# Designing a minibinder against a Pseudonocardia single-stranded DNA-binding protein

The target is a single-stranded DNA-binding protein from Pseudonocardia, possibly one domain of it. Proteins of this family coat and protect exposed DNA strands.

Target sequence: MNKITVHGNVTDKPTLRFARSGVPVATFTVATNRRRLNRGTGRWVDLPAVFHRVVCFNGLAENVAASLDKGATVAVTGEFADDSFKREDGTSVRRIQIEAADVAASLRYASATLDKNPRNGSDAAAAEPGDEARADRDDTGGEPAESDAGDRPSLELVGSE

The site combines a strand region around Phe18 and Pro24, a helix carrying Glu62, Ala65 and Ala66, and loops bearing Lys13, Asp69 and residues 115 to 118.

The starting binder has 80 residues: GRAERLRAELNEIDVQTPEGQGEFLRFLAKNDPALAREARGEMRALLRANPGLSPDQLARRNRVILVRFAVREFQKLAAQ

The two are predicted to dock like this:
């Protein structure tokens, strides 16, 4: 399957929710600016933006939710997915989104300080008396996450809308 | 049960905002005090290491911490 990359600006801070399975899910929209040359004036004219809905899962979702605010410039690489649904009044909504494989923050207009995600095990082993903390971290970051191509969580969230 | 109710409550907390961060910390203090102590410990360590941060900068750094703890708490509750 071919991946697509879109560039643009985040329109609102990402929404972080959790699937029933415990998978974190972050969603946001990217506006891609467009323009054309006006042949009559020789000046560039802005065109209406193209909006891309983006969904992220797992560690990427966590990092996106922690990092991005409205106006951030990003590049999103992923695949198109159909996320159509029905509202409670029976209305069907057609919705196409990008399931992100990666989200990169652009440094064109901002500087960044990066926090590496904590590694489970080594920090806990050095100082902590409780193995319970290591087990929790192993459960969240370990074996199940190694297959990012695995099952996609439902966005069926308790308490949502 | 209890775990399902707490997951629903946690899903309504927006940890990305300063208001939601406060709400989340109160949720943890009530429902998982050990994790609350760990989260506050990291926040205090951040402040000690970075005394010159503006309120907005501090909030953004605390957001990184608290999003991580929200994921941990939710997954802990989902395993129950």
């Amino acid at each position: 399957m071919n991946k697509i990359t879109v560039h643009g600006n985040v329109t609102d801070k990402p929404t972080l929710r959790f699937a029933r399975s415990g998978v974190p899910v972050a969603t946001f929209t990217v506006a891609t600016n467009r323009r054309r040359l006006n042949r009559g004036t020789g000046r560039w004219v802005d065109l209406p933006a193209v909006f891309h809905r983006v969904v992220c899962f797992n560690g990427l979702a966590e990092n996106v939710a922690a990092s991005l605010d409205k106006g951030a410039t990003v590049a999103v690489t992923g695949e198109f997915a159909d996320d159509s649904f029905k509202r409670e009044d029976g209305t069907s909504v057609r919705r196409i989104q990008i399931e992100a494989a990666d989200v990169a923050a652009s440094l064109r207009y901002a500087s960044a300080t990066l926090d590496k995600n904590p590694r489970n095990g080594s920090d806990a082993a050095a100082a902590e008396p409780g193995d319970e903390a290591r087990a929790d971290r192993d459960d969240t970051g370990g074996e199940p996450a190694e297959s990012d191509a695995g099952d996609r969580p439902s966005l069926e969230l308790v308490g949502s809308e | 049960g209890r775990a399902e109710r707490l997951r629903a409550e946690l899903n309504e907390i927006d940890v990305q905002t300063p208001e939601g961060q406060g709400e989340f910390l109160r949720f943890l203090a009530k429902n998982d005090p050990a994790l609350a102590r760990e989260a506050r410990g990291e926040m205090r360590a951040l402040l000690r290491a970075n005394p010159g941060l503006s309120p907005d900068q501090l909030a953004r750094r605390n957001r990184v911490i608290l999003v991580r703890f929200a994921v941990r708490e939710f997954q802990k509750l989902a395993a129950q």

It meets the target through helix 1, the following loop and helix 4. Each candidate is made from, and compared with, the best design so far, called the parent. All structures and binding changes here are a computational model's predictions, not laboratory observations.

## 1. What does F74Y do?

F74Y ranks about level with the parent and is not kept. In binder helix 4, tyrosine rests against the target's Phe18 and Gly22 just as phenylalanine does, so the shared aromatic ring seems to be what counts. Binder Arg7 also gains a hydrogen bond to the backbone of target Arg20, without evident benefit.

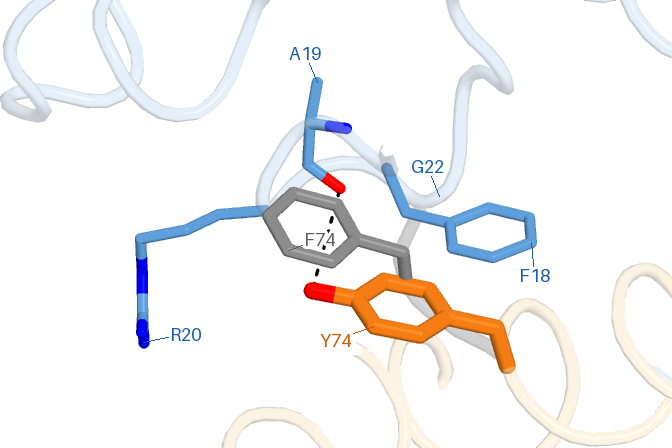
F74Y with the old side chain in gray, the new one in orange, and target Phe18, Ala19, Arg20 and Gly22 in blue. Throughout, dashed lines are the polar contacts of just the one model drawn; some don't hold up in repeat predictions, and the text doesn't count them.

## 2. How does R7K/E42K fare?

R7K/E42K ranks better and becomes the parent. Lys7, in binder helix 1, only grazes target Arg20, while position 42, in helix 3, has no lasting contact before or after. Elsewhere, binder Arg68 gains hydrogen bonds to target Asn117 and the Asp115 backbone. Those bonds or the more positive overall charge may help, but neither mutation can be credited alone.

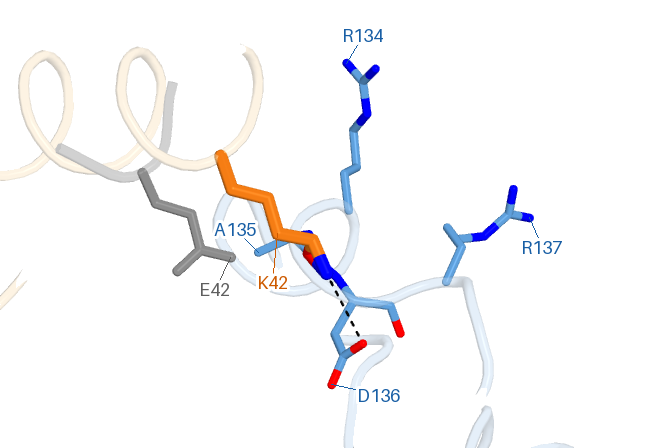
E42K near target Arg134, Ala135, Asp136 and Arg137.

## 3. What follows from P18R?

P18R leaves the ranking essentially unchanged, and the parent stays. Neither proline nor arginine at this spot in binder helix 2 holds a contact with the target. A salt bridge appears between binder Arg60 and target Asp69, but brings no clear predicted gain.

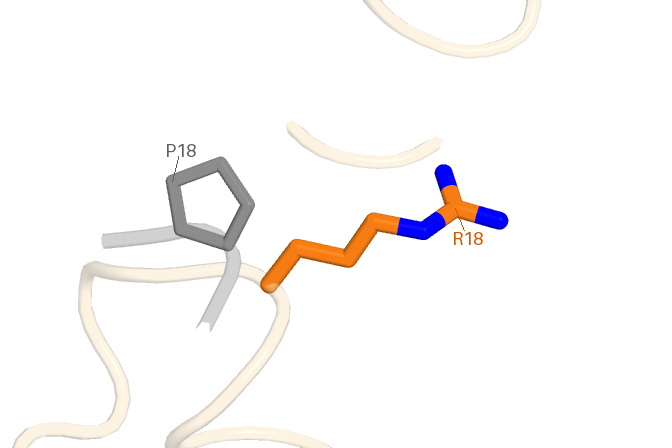
P18R, with no target residue near enough to draw.

## 4. What is the effect of E12P/R72M/F74L?

The predicted effect of E12P/R72M/F74L is strongly negative, so it is dropped. Binder Leu74 still meets target Phe18 but no longer Gly22, and binder Gln75 loses its hydrogen bond to the Gly22 backbone. The binder shifts, picking up contacts with target Arg20, Ser21 and Asp69.

Positions 12 (helix 1) and 72 (helix 4) have no stable target contact in either design, though proline can disrupt a helix. That disruption or the lost ring at 74 could explain the result.

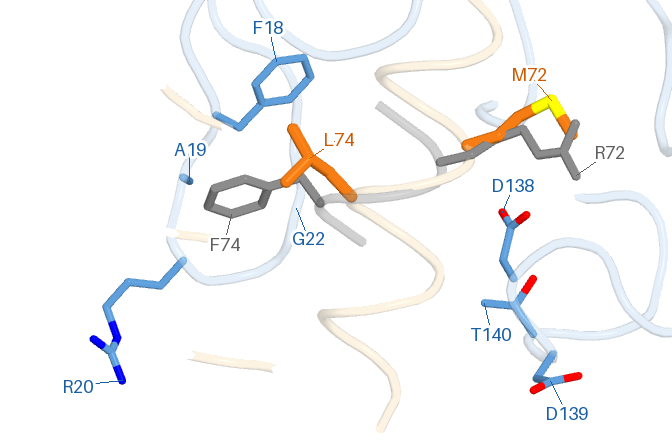
F74L and R72M with target Phe18 to Arg20, Gly22, and Asp138 to Thr140.

## 5. Where does K7R/K42E/Q57E rank?

K7R/K42E/Q57E ranks worse and is set aside. It reverses the mutations of candidate 2 and adds an acid in binder helix 4. Position 7 still only brushes target Arg20, and 42 and 57 have no lasting contacts. However, the binder shifts and its Arg68 loses the hydrogen bonds to target Asp115 and Asn117. This fits an indirect effect, perhaps of charge, on how the binder meets that loop.

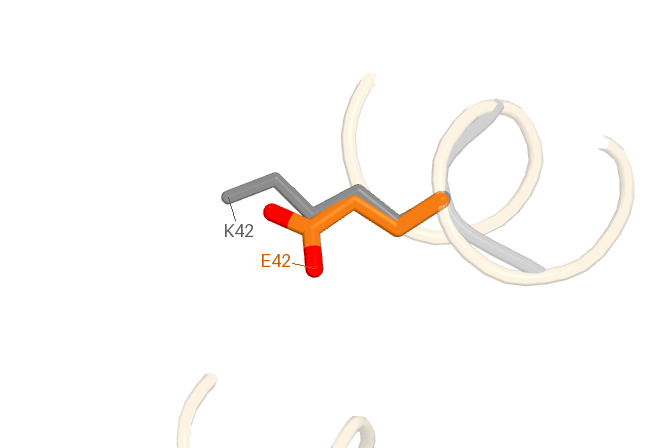
K42E, with the old binder overlaid on the new pose and no target residue close enough to show.

## 6. What happens with K42S/R63Q/V67F?

K42S/R63Q/V67F ranks far worse and is discarded. In binder helix 4, Arg63 forms a salt bridge with target Asp69 and hydrogen bonds to the backbone of Ala65, Ala66 and Leu68. The shorter, neutral glutamine keeps only the Ala65 bond. Phe67 leaves the target alanines that valine covers and reaches Leu16, Phe18 and Pro24, while Ser42 stays out of contact.

The binder moves, and despite some new contacts its Asp14 loses a salt bridge to target Lys13. Both the missing arginine and the added bulk are plausible causes.

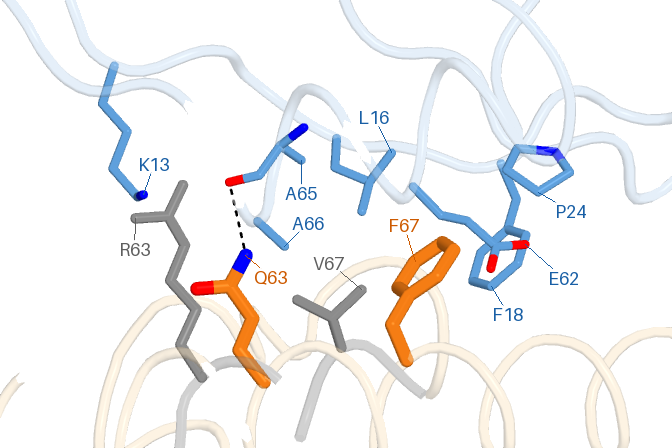
R63Q and V67F among target Lys13, Leu16, Phe18, Pro24, Glu62, Ala65 and Ala66.

## 7. What does N11Q change?

The predicted effect of N11Q is positive, and this candidate is the new parent. In binder helix 1, glutamine preserves asparagine's packing against target Phe18 and its hydrogen bond to that residue's backbone, and also lies against Arg17. The extra methylene probably lets the same amide chemistry cover more of the strand.

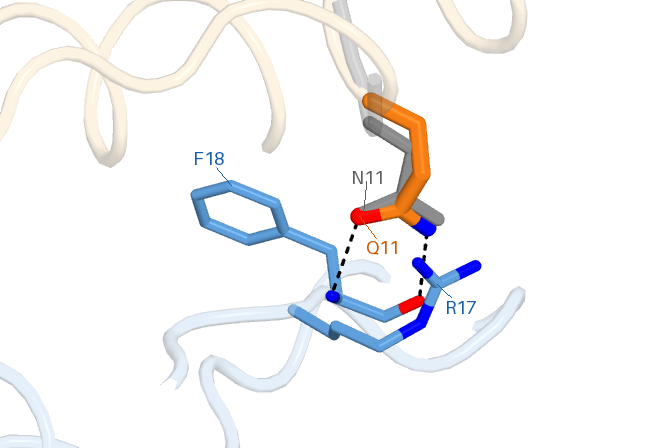
N11Q beside target Arg17 and Phe18.

## 8. How does Q16E/R61W compare?

Q16E/R61W ranks far worse and is not carried forward. The model cannot place it reliably, so its contacts are unknown. In the parent, the binder's loop residue Gln16 lies against target Lys13 and Ala65 and hydrogen bonds to the backbone of Pro14 and Ala65. Glutamate cannot donate such bonds, which may outweigh any attraction to Lys13. Binder Arg61, in helix 4, only skims target Asp115, but a bulky tryptophan there could also contribute.

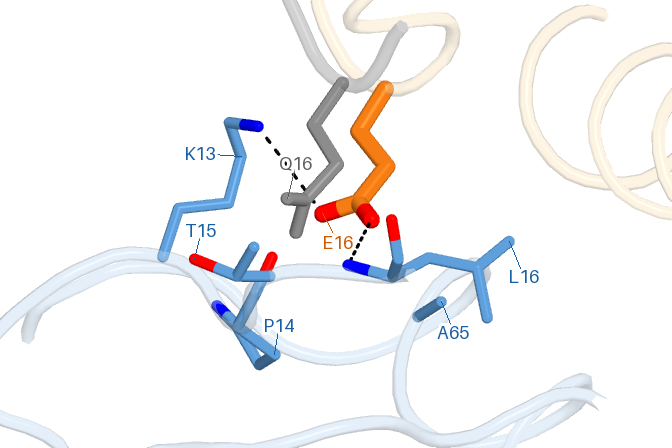
Q16E with target Lys13, Pro14, Thr15, Leu16 and Ala65.

## 9. What comes of A49R?

The predicted effect of A49R is neutral, so the parent is retained. This position in binder helix 3 has no persistent target contact with either side chain. Binder Arg61 gains a salt bridge to target Asp115, and binder Arg68 settles against target Pro118. As with P18R, an extra positive charge away from the interface is not enough.

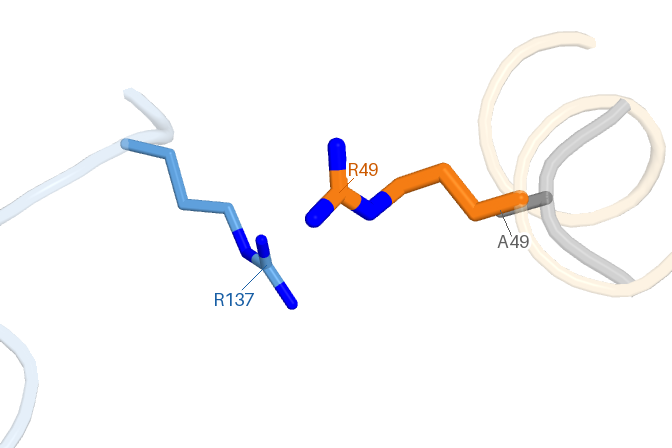
A49R near target Arg137, with the old binder superposed on the new pose.

## 10. What does K7Q do?

K7Q ranks about the same as the parent and is not adopted. Where lysine in binder helix 1 just brushes target Arg20, glutamine hydrogen bonds to its backbone, and the binder shifts. Position 7 appears tolerant, and this bond again brings no clear reward.

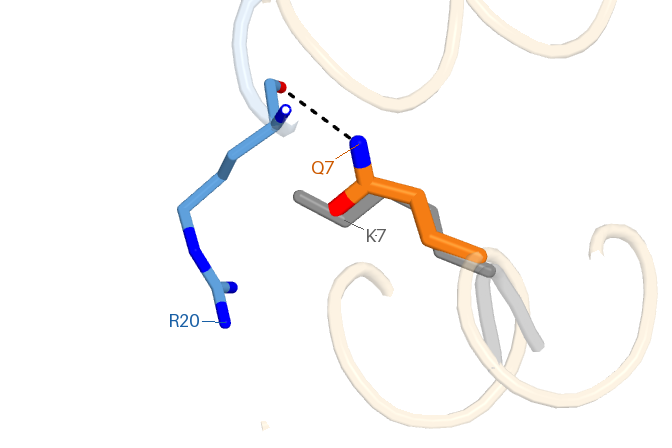
K7Q next to target Arg20.

## 11. How does R63A fare?

R63A ranks worse, and the parent stands. Alanine in binder helix 4 gives up the salt bridge to target Asp69, the packing on Ala66 and the hydrogen bonds to the Ala65 and Leu68 backbone. The binder adopts a different pose, with its Ala63 only grazing target Leu16. This single mutation suggests that arginine's reach and charged, hydrogen-donating tip help fix the binder's position.

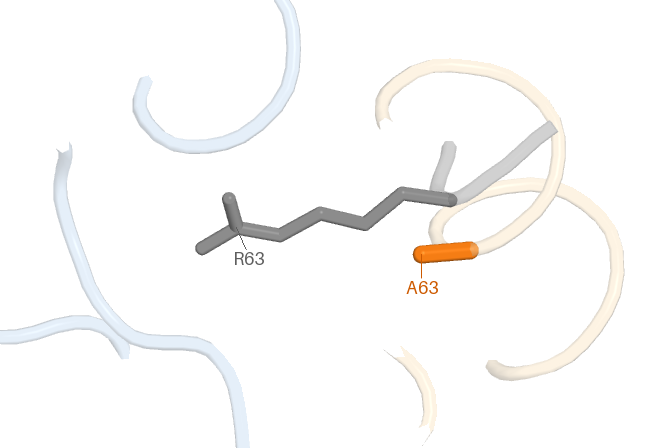
R63A, with the old binder overlaid on the new pose and no target residue within drawing range.

## 12. What is the effect of V71N?

V71N has a large negative predicted effect and is dropped. Like valine, asparagine in binder helix 4 touches target Phe18, Pro24 and Glu62. It even adds a hydrogen bond to Glu62, and in the shifted pose binder Arg61 pairs with target Asp115. The likely problem is burying an amide against the nonpolar rings of Phe18 and Pro24: the new bonds may not repay the cost of shedding water.

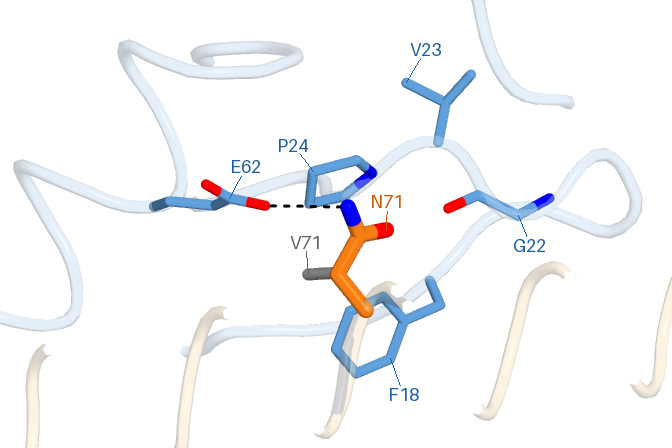
V71N with target Phe18, Gly22, Val23, Pro24 and Glu62, the old binder laid onto the new pose.

## 13. Where does Q11R/R60Q/R61Q rank?

Q11R/R60Q/R61Q ranks far below the parent and is not kept. Binder Arg11 retains the hydrogen bond to the target's Phe18 backbone but loses the packing on Arg17 and Phe18, and the binder shifts. In helix 4, the glutamines remove positive charges that sit loosely by target Asp69 and Asp115, although Gln60 bonds to the target's Ala66 backbone. Lost packing, repulsion from target Arg17 and weaker attraction to the aspartates could all contribute.

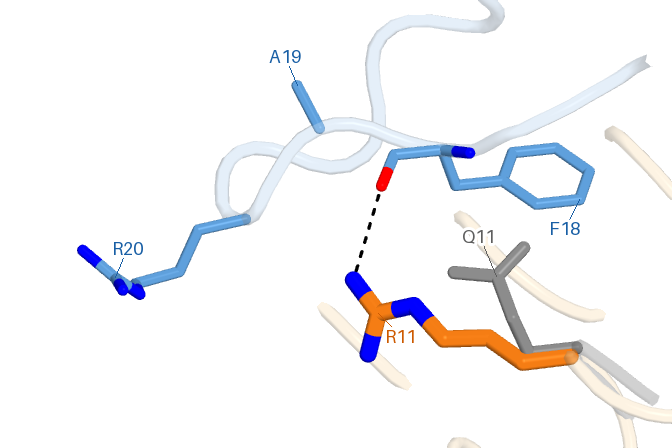
Q11R near target Phe18, Ala19 and Arg20, with the old binder superposed on the new pose.

## 14. What happens with A59F/N62F/A70K?

A59F/N62F/A70K ranks better and takes over as the parent. All three mutations lie in binder helix 4. Lys70 packs against target Phe18, which alanine hardly reaches, probably using the nonpolar stem of its side chain. Positions 59 and 62 make no lasting target contact before or after, so any contribution from them is presumably indirect.

Binder Arg68 gains packing on target Pro118, while binder Arg63 loses its bonds to the target's Ala65 and Leu68 backbone but still holds Ala66 and Asp69. No candidate separates the three mutations.

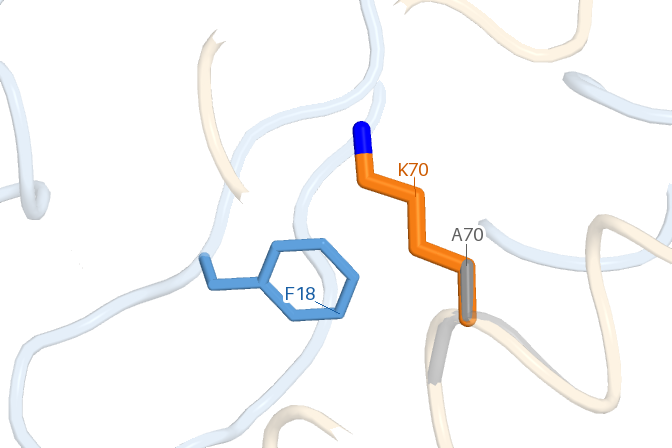
A70K beside target Phe18, with the old binder overlaid on the new pose.

## 15. What follows from R63F/K70L?

The predicted effect of R63F/K70L is strongly negative, and it is discarded. No dependable pose emerges. Phenylalanine cannot reproduce binder Arg63's salt bridge to target Asp69 or its hydrogen bond to Ala66, in keeping with the other replacements at 63. Leucine also alters the residue lying against target Phe18, but its share of the loss is unknown.

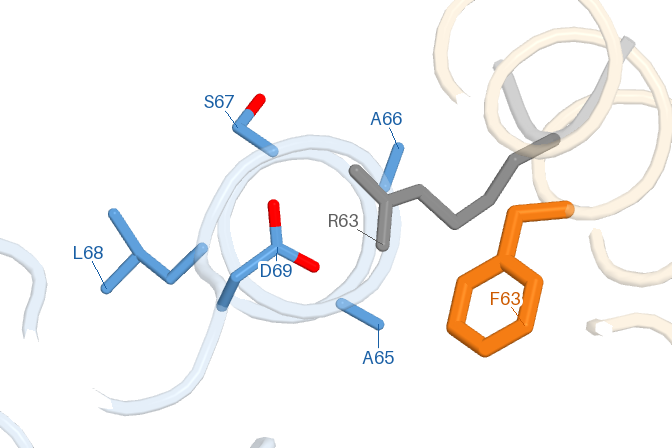
R63F, laid onto the parent's pose, with target Ala65, Ala66, Ser67, Leu68 and Asp69.

## 16. How does T17W/F74W/A78S compare?

T17W/F74W/A78S ranks worse, leaving the parent in place. In the binder's loop, Trp17 packs against target Lys13, which threonine only skims. In helix 4, Trp74 keeps target Phe18 but loses Gly22 and Val158, and Ser78 gives up alanine's light contact with target residues 20 to 22. Binder Gln11 loses its hydrogen bond to Phe18, and binder Gln75 its packing on Gly22. Tryptophan may be too large at 74, though it is not tested alone.

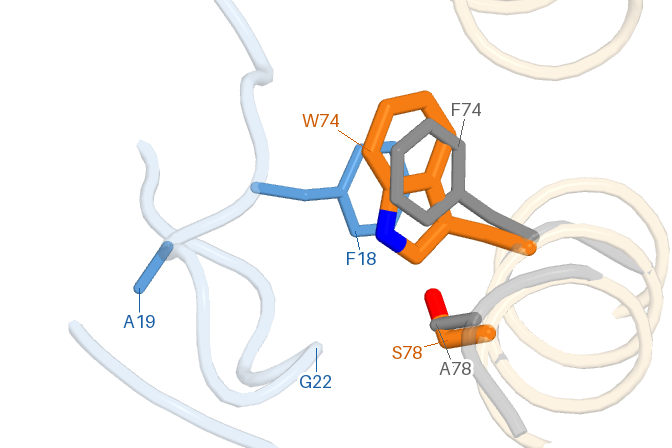
F74W and A78S with target Phe18, Ala19 and Gly22, the old binder laid onto the new pose.

## The final design

The best design is candidate 14, which carries R7K/N11Q/E42K/A59F/N62F/A70K. It ranks far better than the start, and its interface is predicted with confidence.

Final sequence: GRAERLKAELQEIDVQTPEGQGEFLRFLAKNDPALAREARGKMRALLRANPGLSPDQLFRRFRVILVRFKVREFQKLAAQ

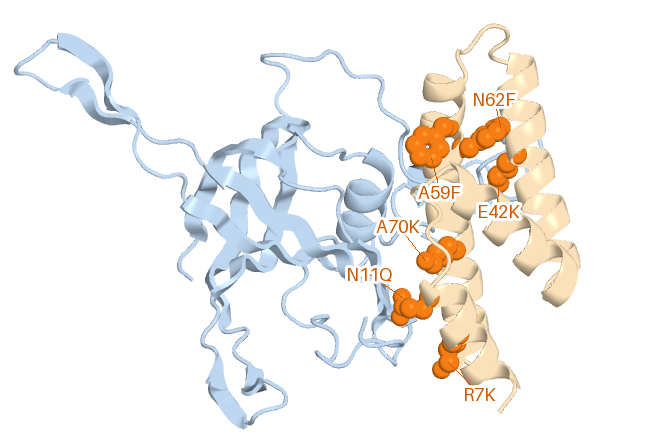
The final complex, with the target in pale blue, the binder in pale orange and the side chains that differ from the start as orange spheres.

## What this target wants from a binder

The predictions favor nonpolar packing around target Phe18, Pro24 and the helix alanines. Binder Val71 and Val67 supply compact hydrophobic side chains, position 74 suits phenylalanine or tyrosine, and Lys70 adds a long side chain against Phe18.

Around this core, they favor polar residues that reach the target's backbone and charges. Binder Gln11 bonds to Phe18 and packs against Arg17, Gln16 bonds to Pro14 and Ala65, and Gln75 bonds to Gly22. Binder Arg63 holds Ala66 and Asp69, and Arg68 meets Asn117 and Pro118. Salt bridges from binder Glu12, Asp14 and Arg60 to target Arg17, Lys13 and Asp69, respectively, complete the rim.

The clearest things to avoid, from single mutations, are a polar amide at binder position 71 and removal of the arginine at 63. Combined mutations also caution against proline at 12, glutamate at 16, bulk at 67, leucine or tryptophan at 74, and arginine at 11 with neutral residues at 60 and 61. An added hydrogen bond or salt bridge does not by itself mean stronger predicted binding.